# How side-chain swaps affect a minibinder against MsrB

The target is peptide methionine sulfoxide reductase MsrB: MGKLNKTEREWQRELSPEEYRITRQKGTEPAFTGQYWNTKQSGTYVCRCCGTELFSSISKYDSGCGWPSFYKPINTTAIEEHDDFSHGMVRTEIVCHHCDAHLGHVFEDGPQPTGLRYCVNSASLQLKTDEKNDEETYP

The starting design is a 73-residue minibinder: QSLRERLVAQVNEMKAVFAEQMKEVAGLPQVKKMIKEFNKKVDLFFKAAKAGDEKEAVKRRKEVEKLFNLYSL

Co-folded model of the target and the binder:
Amino acid sequence: MGKLNKTEREWQRELSPEEYRITRQKGTEPAFTGQYWNTKQSGTYVCRCCGTELFSSISKYDSGCGWPSFYKPINTTAIEEHDDFSHGMVRTEIVCHHCDAHLGHVFEDGPQPTGLRYCVNSASLQLKTDEKNDEETYP
Amino acid sequence: QSLRERLVAQVNEMKAVFAEQMKEVAGLPQVKKMIKEFNKKVDLFFKAAKAGDEKEAVKRRKEVEKLFNLYSL
Repeated sequence: MGKLNKTEREWQRELSPEEYRITRQKGTEPAFTGQYWNTKQSGTYVCRCCGTELFSSISKYDSGCGWPSFYKPINTTAIEEHDDFSHGMVRTEIVCHHCDAHLGHVFEDGPQPTGLRYCVNSASLQLKTDEKNDEETYP
Repeated sequence: QSLRERLVAQVNEMKAVFAEQMKEVAGLPQVKKMIKEFNKKVDLFFKAAKAGDEKEAVKRRKEVEKLFNLYSL
């Protein structure tokens, strides 16, 4: 359970309808339509809802599935996992630890070193590019 | 509910979810290929279920799930 508490009305005001549907109502964006499914730019993917750091671009890879895919989270506490029995299947939902935003699912068909595929809606993410992570001093 | 009925329900549910996830992009070549591959496995499952071949139906249901997971979020 995340520590951030907002009402559903507050989320609806802050998020676009599609972002709300996906992050708060467990929706799924159509394959190959999201902002980040084929992005190669370096940086940190943060939660679209609360800004918590979730994935590094270093872990991002092309899975061919039409959604952003990562082989591990940025750290051990950023992501919570929940059993998902919807649709008569057993899948593992992943959510943002801080605000419970729905991210997508994790699968065991990923690459080395983890064998895992964290498959995530672009609408649940915002990329913060490395130029903000580099320490550059301007005179 | 019989095993056959459970397996059929599971495969129909996967079909519905897959179709919903792909509907707006079904015209893209790579998605058309995904749909064809998925539908082929679904067809093999239903052939086995209709024939009453329970062992084969279980095998084919697992194959459908494997592609479903590979091609879904």

In the starting model, binder helix 1 lies against target H87 and M89, while the following loop and helix 2 cover target P30, A31 and F32. Helix 3 reaches target M89, F107 and R117, and the binder's tail sits by target W67. All structures and outcomes here are computed, not measured, so real binding may differ.

## 1. M34->Q

Taken on its own, M34->Q appears binding-neutral in the model. The helix 2 methionine rests against target F32 and C65, whereas glutamine hydrogen-bonds to the backbone of target G64. The polar contact plausibly offsets the lost hydrophobic ones. The start remains the running best.

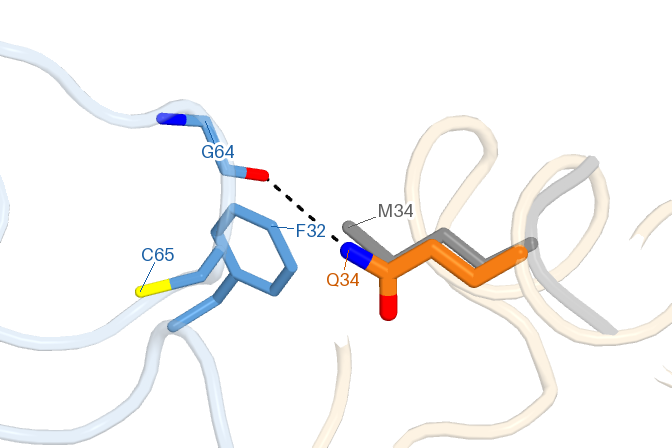
M34->Q by target F32, G64 and C65, with the old side chain gray, the new one orange and target residues blue. Each close-up shows one of several predicted models, with close polar atoms joined by dashes; the text counts only contacts that most of the models share.

## 2. L28->I

Once L28->I is made, the predicted interaction is preserved. This loop leucine leans on target F32, and isoleucine, which branches nearer the backbone, only grazes the ring. The looser fit seems to cost little, but the swap is not kept.

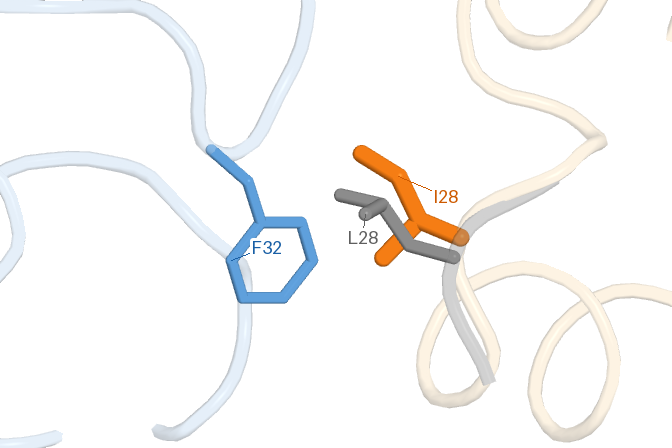
L28->I beside target F32.

## 3. Q10->R

The Q10->R mutant is predicted to bind more readily than the running best. Both side chains merely brush target G88 from helix 1, and binder E13 loses its hydrogen bond and packing with target H87. These contacts don't explain the gain. This mutant becomes the running best.

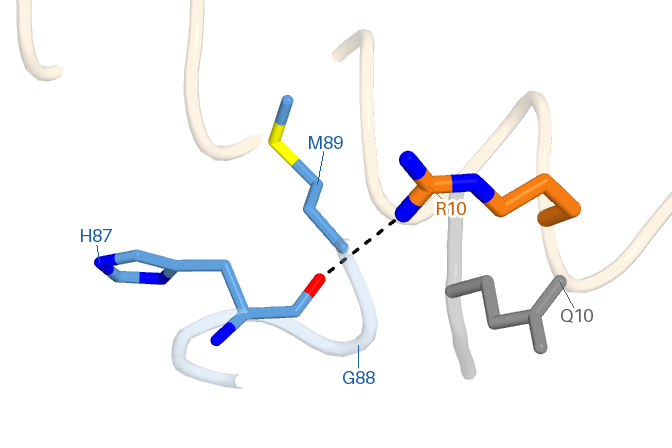
Q10->R near target H87, G88 and M89.

## 4. V31->E

The predicted affinity with V31->E falls far below that of the running best. Valine in helix 2 sits against target F32, and with glutamate the model finds no reliable binding arrangement. Burying a carboxylate against an aromatic ring is probably too costly. V31 stays.

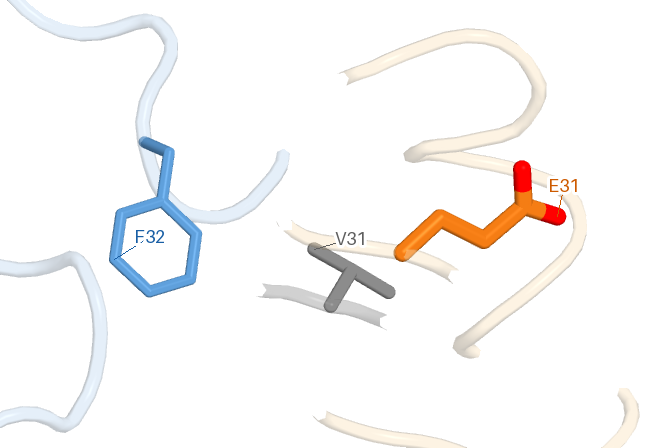
V31->E beside target F32.

## 5. R10->A

With R10->A, the binder is expected to hold the target less strongly. Alanine loses the light touch on target G88, although binder E13 settles back against target H87. Arginine outperforms both glutamine and alanine, so its reach or positive charge may matter. R10 stays.

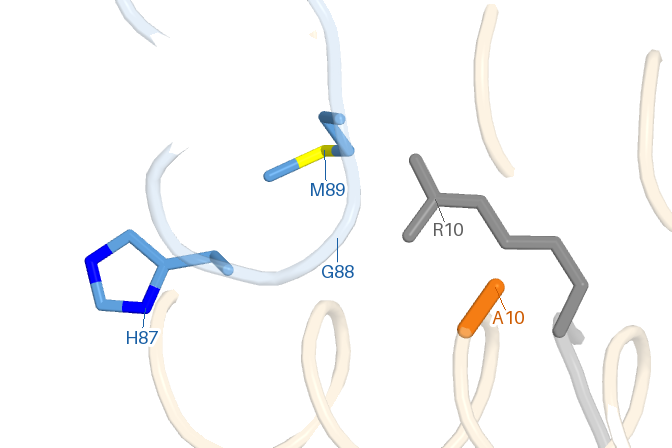
R10->A near target H87, G88 and M89.

## 6. L28->F and F68->E

Modelled with L28->F and F68->E, the design is a much weaker binder, with no dependable pose. In the running best, L28 skims target A31 and F32, and F68 in helix 3 lies against target M89. A bulky ring could crowd the loop, or a charge could spoil the methionine contact. The pair can't separate these possibilities, and neither swap is kept.

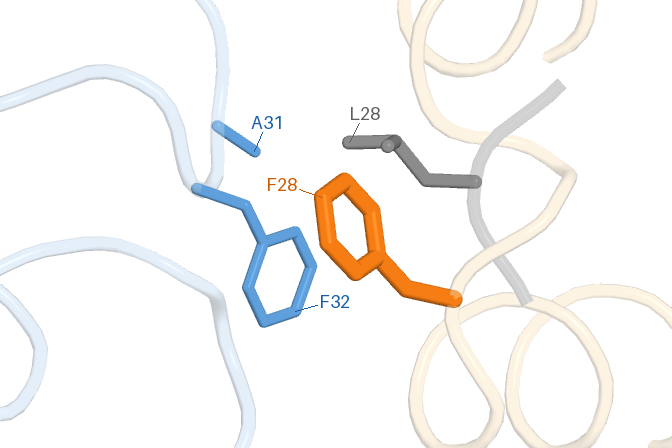
L28->F by target A31 and F32.

## 7. L73->K

By itself, L73->K strongly disfavors predicted binding. The terminal leucine nestles among target T28, W67, G104, C119, V120 and N121, while its backbone hydrogen-bonds to target R91 and H105. With lysine, the model cannot place the binder confidently. This pocket likely wants a compact hydrophobe and cannot accommodate a long, charged chain. L73 stays.

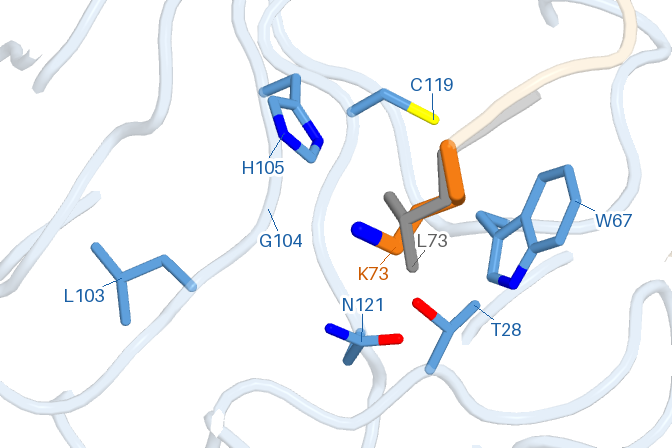
L73->K among target T28, W67, L103, G104, H105, C119 and N121.

## 8. M34->Q and S72->T

Once M34->Q and S72->T are made, the predicted interaction is strengthened. Q34 trades methionine's packing on target F32 for light contacts with F32, G64 and C65. In the tail, T72 still brushes target W67 and F107, adding R91 and leaving R117 and C119. Binder E13 regains its hydrogen bond and packing with target H87, while L73 loses its backbone hydrogen bonds to target R91 and H105.

M34->Q was neutral earlier, which hints at a role for threonine, but that was before R10 arrived and S72->T is never tested alone. Both swaps enter the running best.

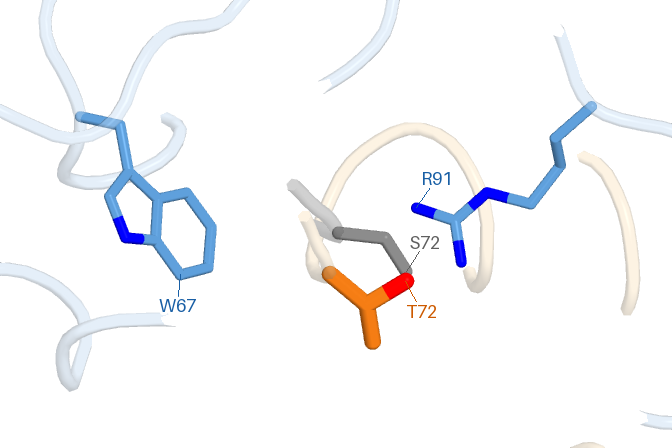
S72->T by target W67 and R91.

## 9. N69->L

The N69->L mutant is predicted to associate about as readily as the running best. Leucine in helix 3 keeps the contact with target F107 and adds one with R91. The hydrogen bond to target R117 comes from the backbone and survives, which may explain the tolerance. N69 stays.

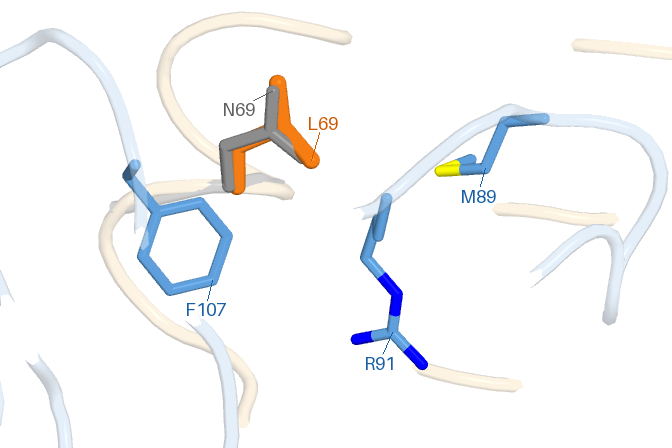
N69->L near target M89, R91 and F107.

## 10. N39->D

The computed affinity with N39->D roughly equals that of the running best. Neither residue at this helix 2 position makes lasting contact with the target, so the added charge presumably goes unnoticed. The swap is dropped.

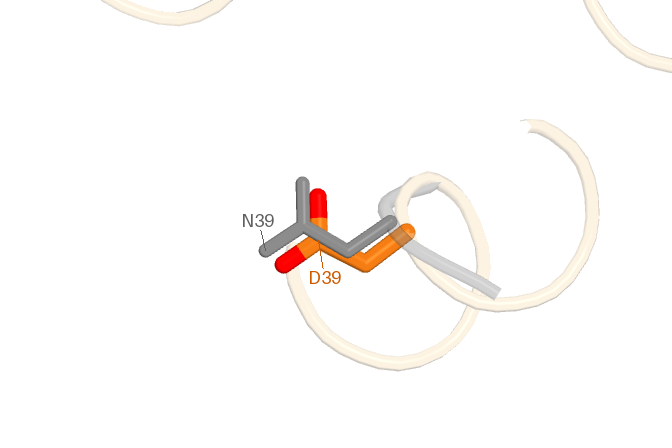
N39->D, with no target residue close enough to draw.

## 11. E24->Q

Given E24->Q, the binder is expected to bind about as strongly. Both side chains rest on target P30 from the loop, suggesting that their shared shape matters more than charge. E24 stays.

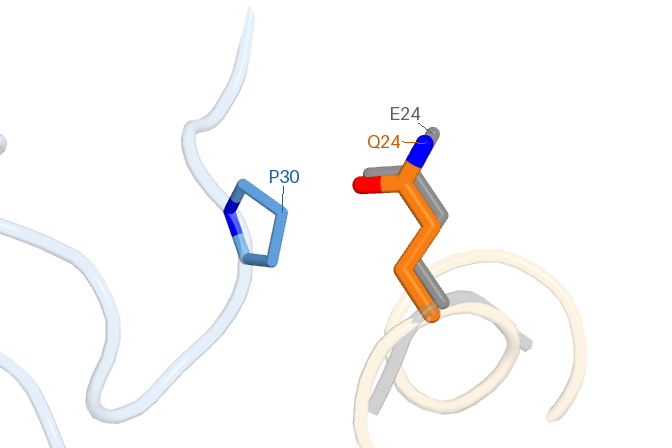
E24->Q beside target P30.

## 12. E13->P

In the model, the E13->P mutant is seemingly no different as a binder. Glutamate lies against target H87 and hydrogen-bonds to it, while proline only grazes it. That bond therefore looks dispensable. Proline usually strains a helix, though no penalty shows here. E13 stays.

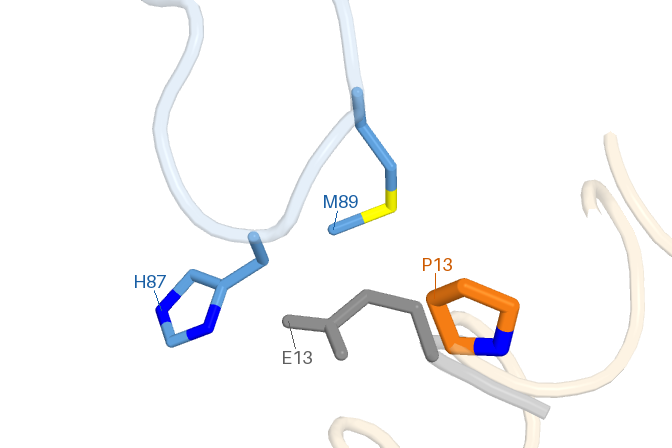
E13->P near target H87 and M89.

## 13. M14->F and Q34->A

Taken together, M14->F and Q34->A appear to disfavor binding in the model. F14 keeps helix 1 against target M89, but A34 loses the light contacts with target F32, G64 and C65. Binder V25 gains contact with target P30, and binder L70 with target C65. The bulkier ring or the shortened side chain could be responsible, and neither is kept.

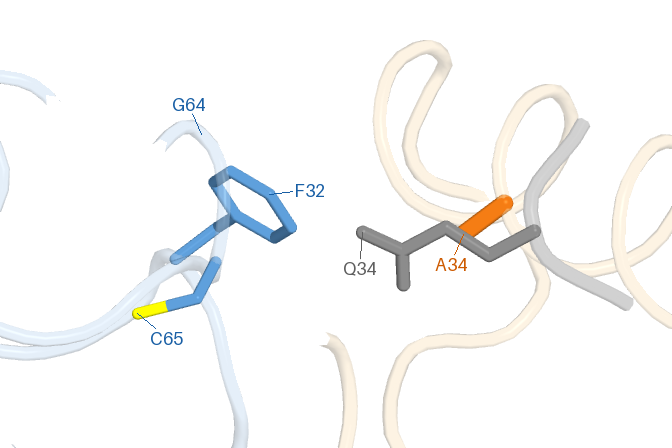
Q34->A by target F32, G64 and C65.

## 14. M22->K

Once M22->K is made, the modelled interaction is stronger. This helix 1 methionine touched target A31 at the start but has no persistent contact in the running best. Lysine reaches lightly to target A31 and W67. Its amine might interact favorably with the tryptophan ring, though such faint contact makes that a guess. This mutant becomes the running best.

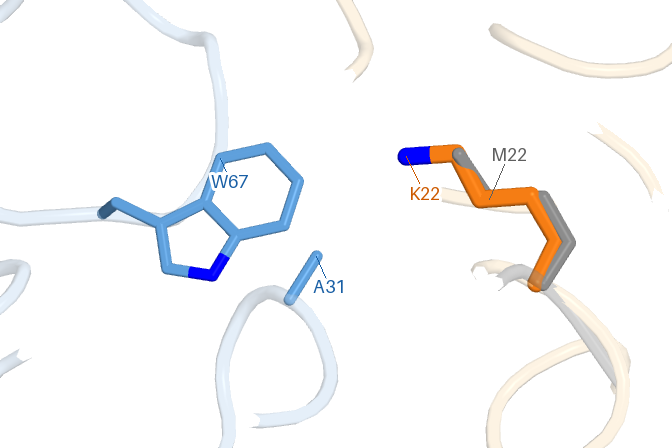
M22->K near target A31 and W67.

## 15. V17->I

The V17->I mutant is predicted to bind as readily as the running best. Both residues press against target H87 from helix 1, but binder E13 loses its hydrogen bond and packing there. The extra carbon brings no evident advantage, so V17 stays.

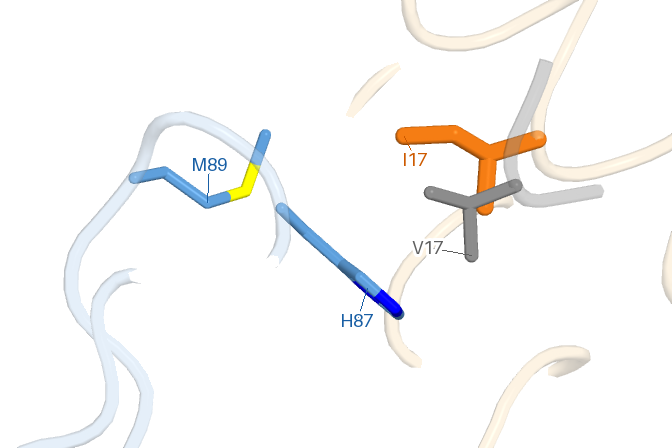
V17->I near target H87 and M89.

## 16. V17->I and E37->R

The predicted affinity with V17->I and E37->R matches that of the running best. I17 again meets target H87 as binder E13 lets go, and binder E65 picks up target M89. Position 37 in helix 2 stays clear of the target with either charge, which probably explains why the reversal is tolerated. Neither swap is kept.

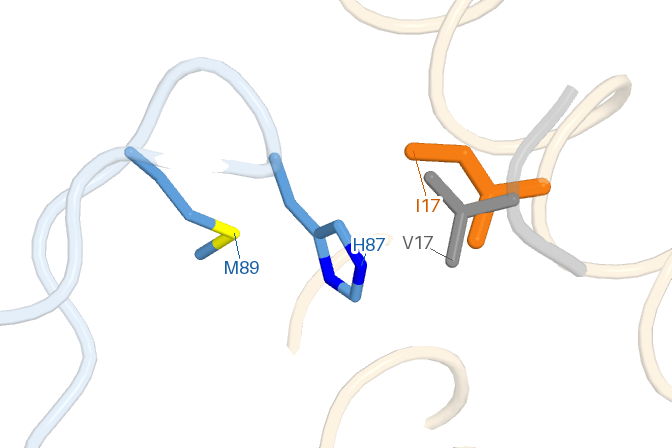
V17->I by target H87 and M89.

## 17. M14->A

With M14->A, the binder is expected to bind just as strongly. Alanine gives up the contact with target M89, and binder E13 loses its hydrogen bond to target H87. Binder E65 now lies against M89, perhaps compensating. M14 appears nonessential but stays.

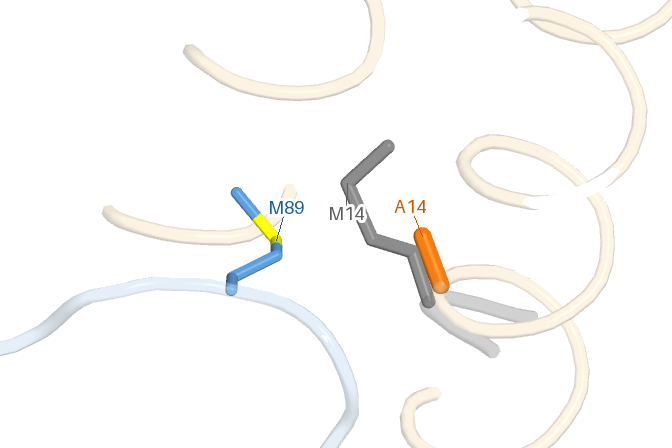
M14->A beside target M89.

## 18. A26->E

The modelled A26->E mutant seems neither stronger nor weaker as a binder. This loop position has no stable target contact before or after, so the glutamate probably faces solvent. A26 stays.

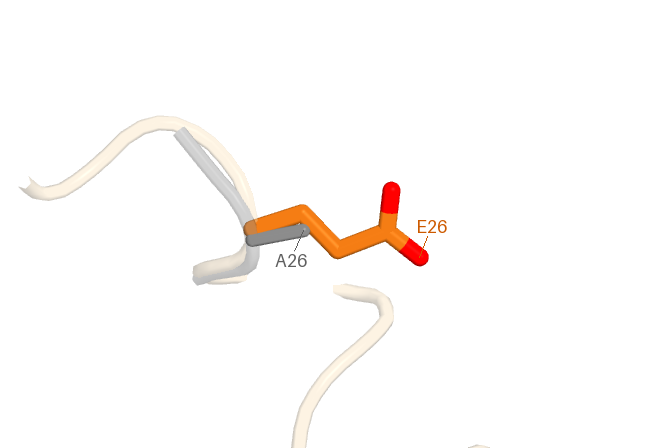
A26->E, with no target residue near enough to show.

## 19. K15->R and V17->I

Together, K15->R and V17->I appear binding-neutral in the prediction. Position 15 in helix 1 keeps its positive charge and stays off the target. I17 maintains the contact with target H87, while binder E13 again loses its hydrogen bond there. Neither swap is kept.

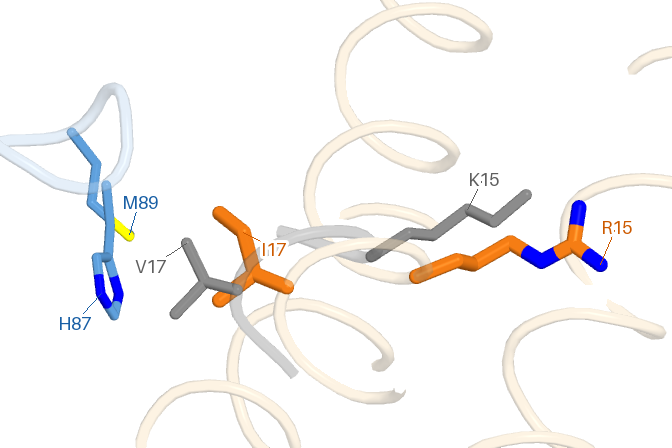
V17->I and K15->R, with target H87 and M89.

## What this target wants

The best design overall is mutant 14, carrying Q10->R, M22->K, M34->Q and S72->T: QSLRERLVARVNEMKAVFAEQKKEVAGLPQVKKQIKEFNKKVDLFFKAAKAGDEKEAVKRRKEVEKLFNLYTL

Its interface is modelled confidently, and it is predicted to bind far better than the start.

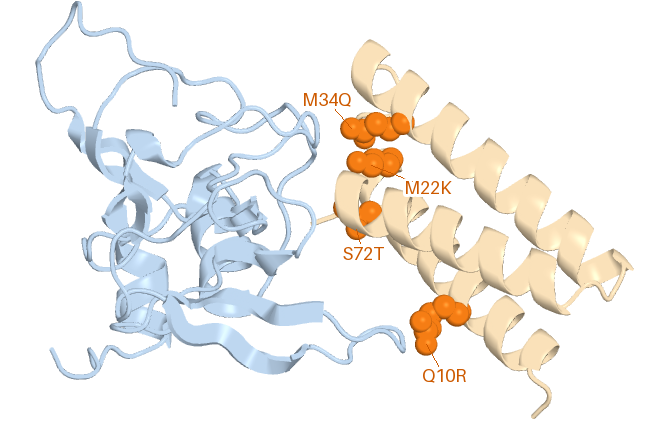
The final complex, with the target pale blue, the binder pale orange and side chains that differ from the start as orange spheres.

The predictions favor hydrophobic anchors: binder L73 in the pocket formed by target T28, W67, G104, C119 and N121, and binder V31 against target F32. Binder F68 on target M89 may be another, though it was only changed as part of a pair.

Around these, the models prefer arginine at binder position 10, lysine at 22, and Q34 together with T72. In the final model, Q34 hydrogen-bonds to the backbone of target G64. Other contacts are more forgiving: valine or isoleucine at binder 17 suits target H87, asparagine or leucine at binder 69 suits target F107, and binder E13 and M14 are each replaceable.

The predictions argue against glutamate at binder 31, lysine at 73 and alanine at 10, and against the pairs F28 with E68 and F14 with A34. Charge changes away from the target, at binder 26, 37 and 39, bring no predicted benefit.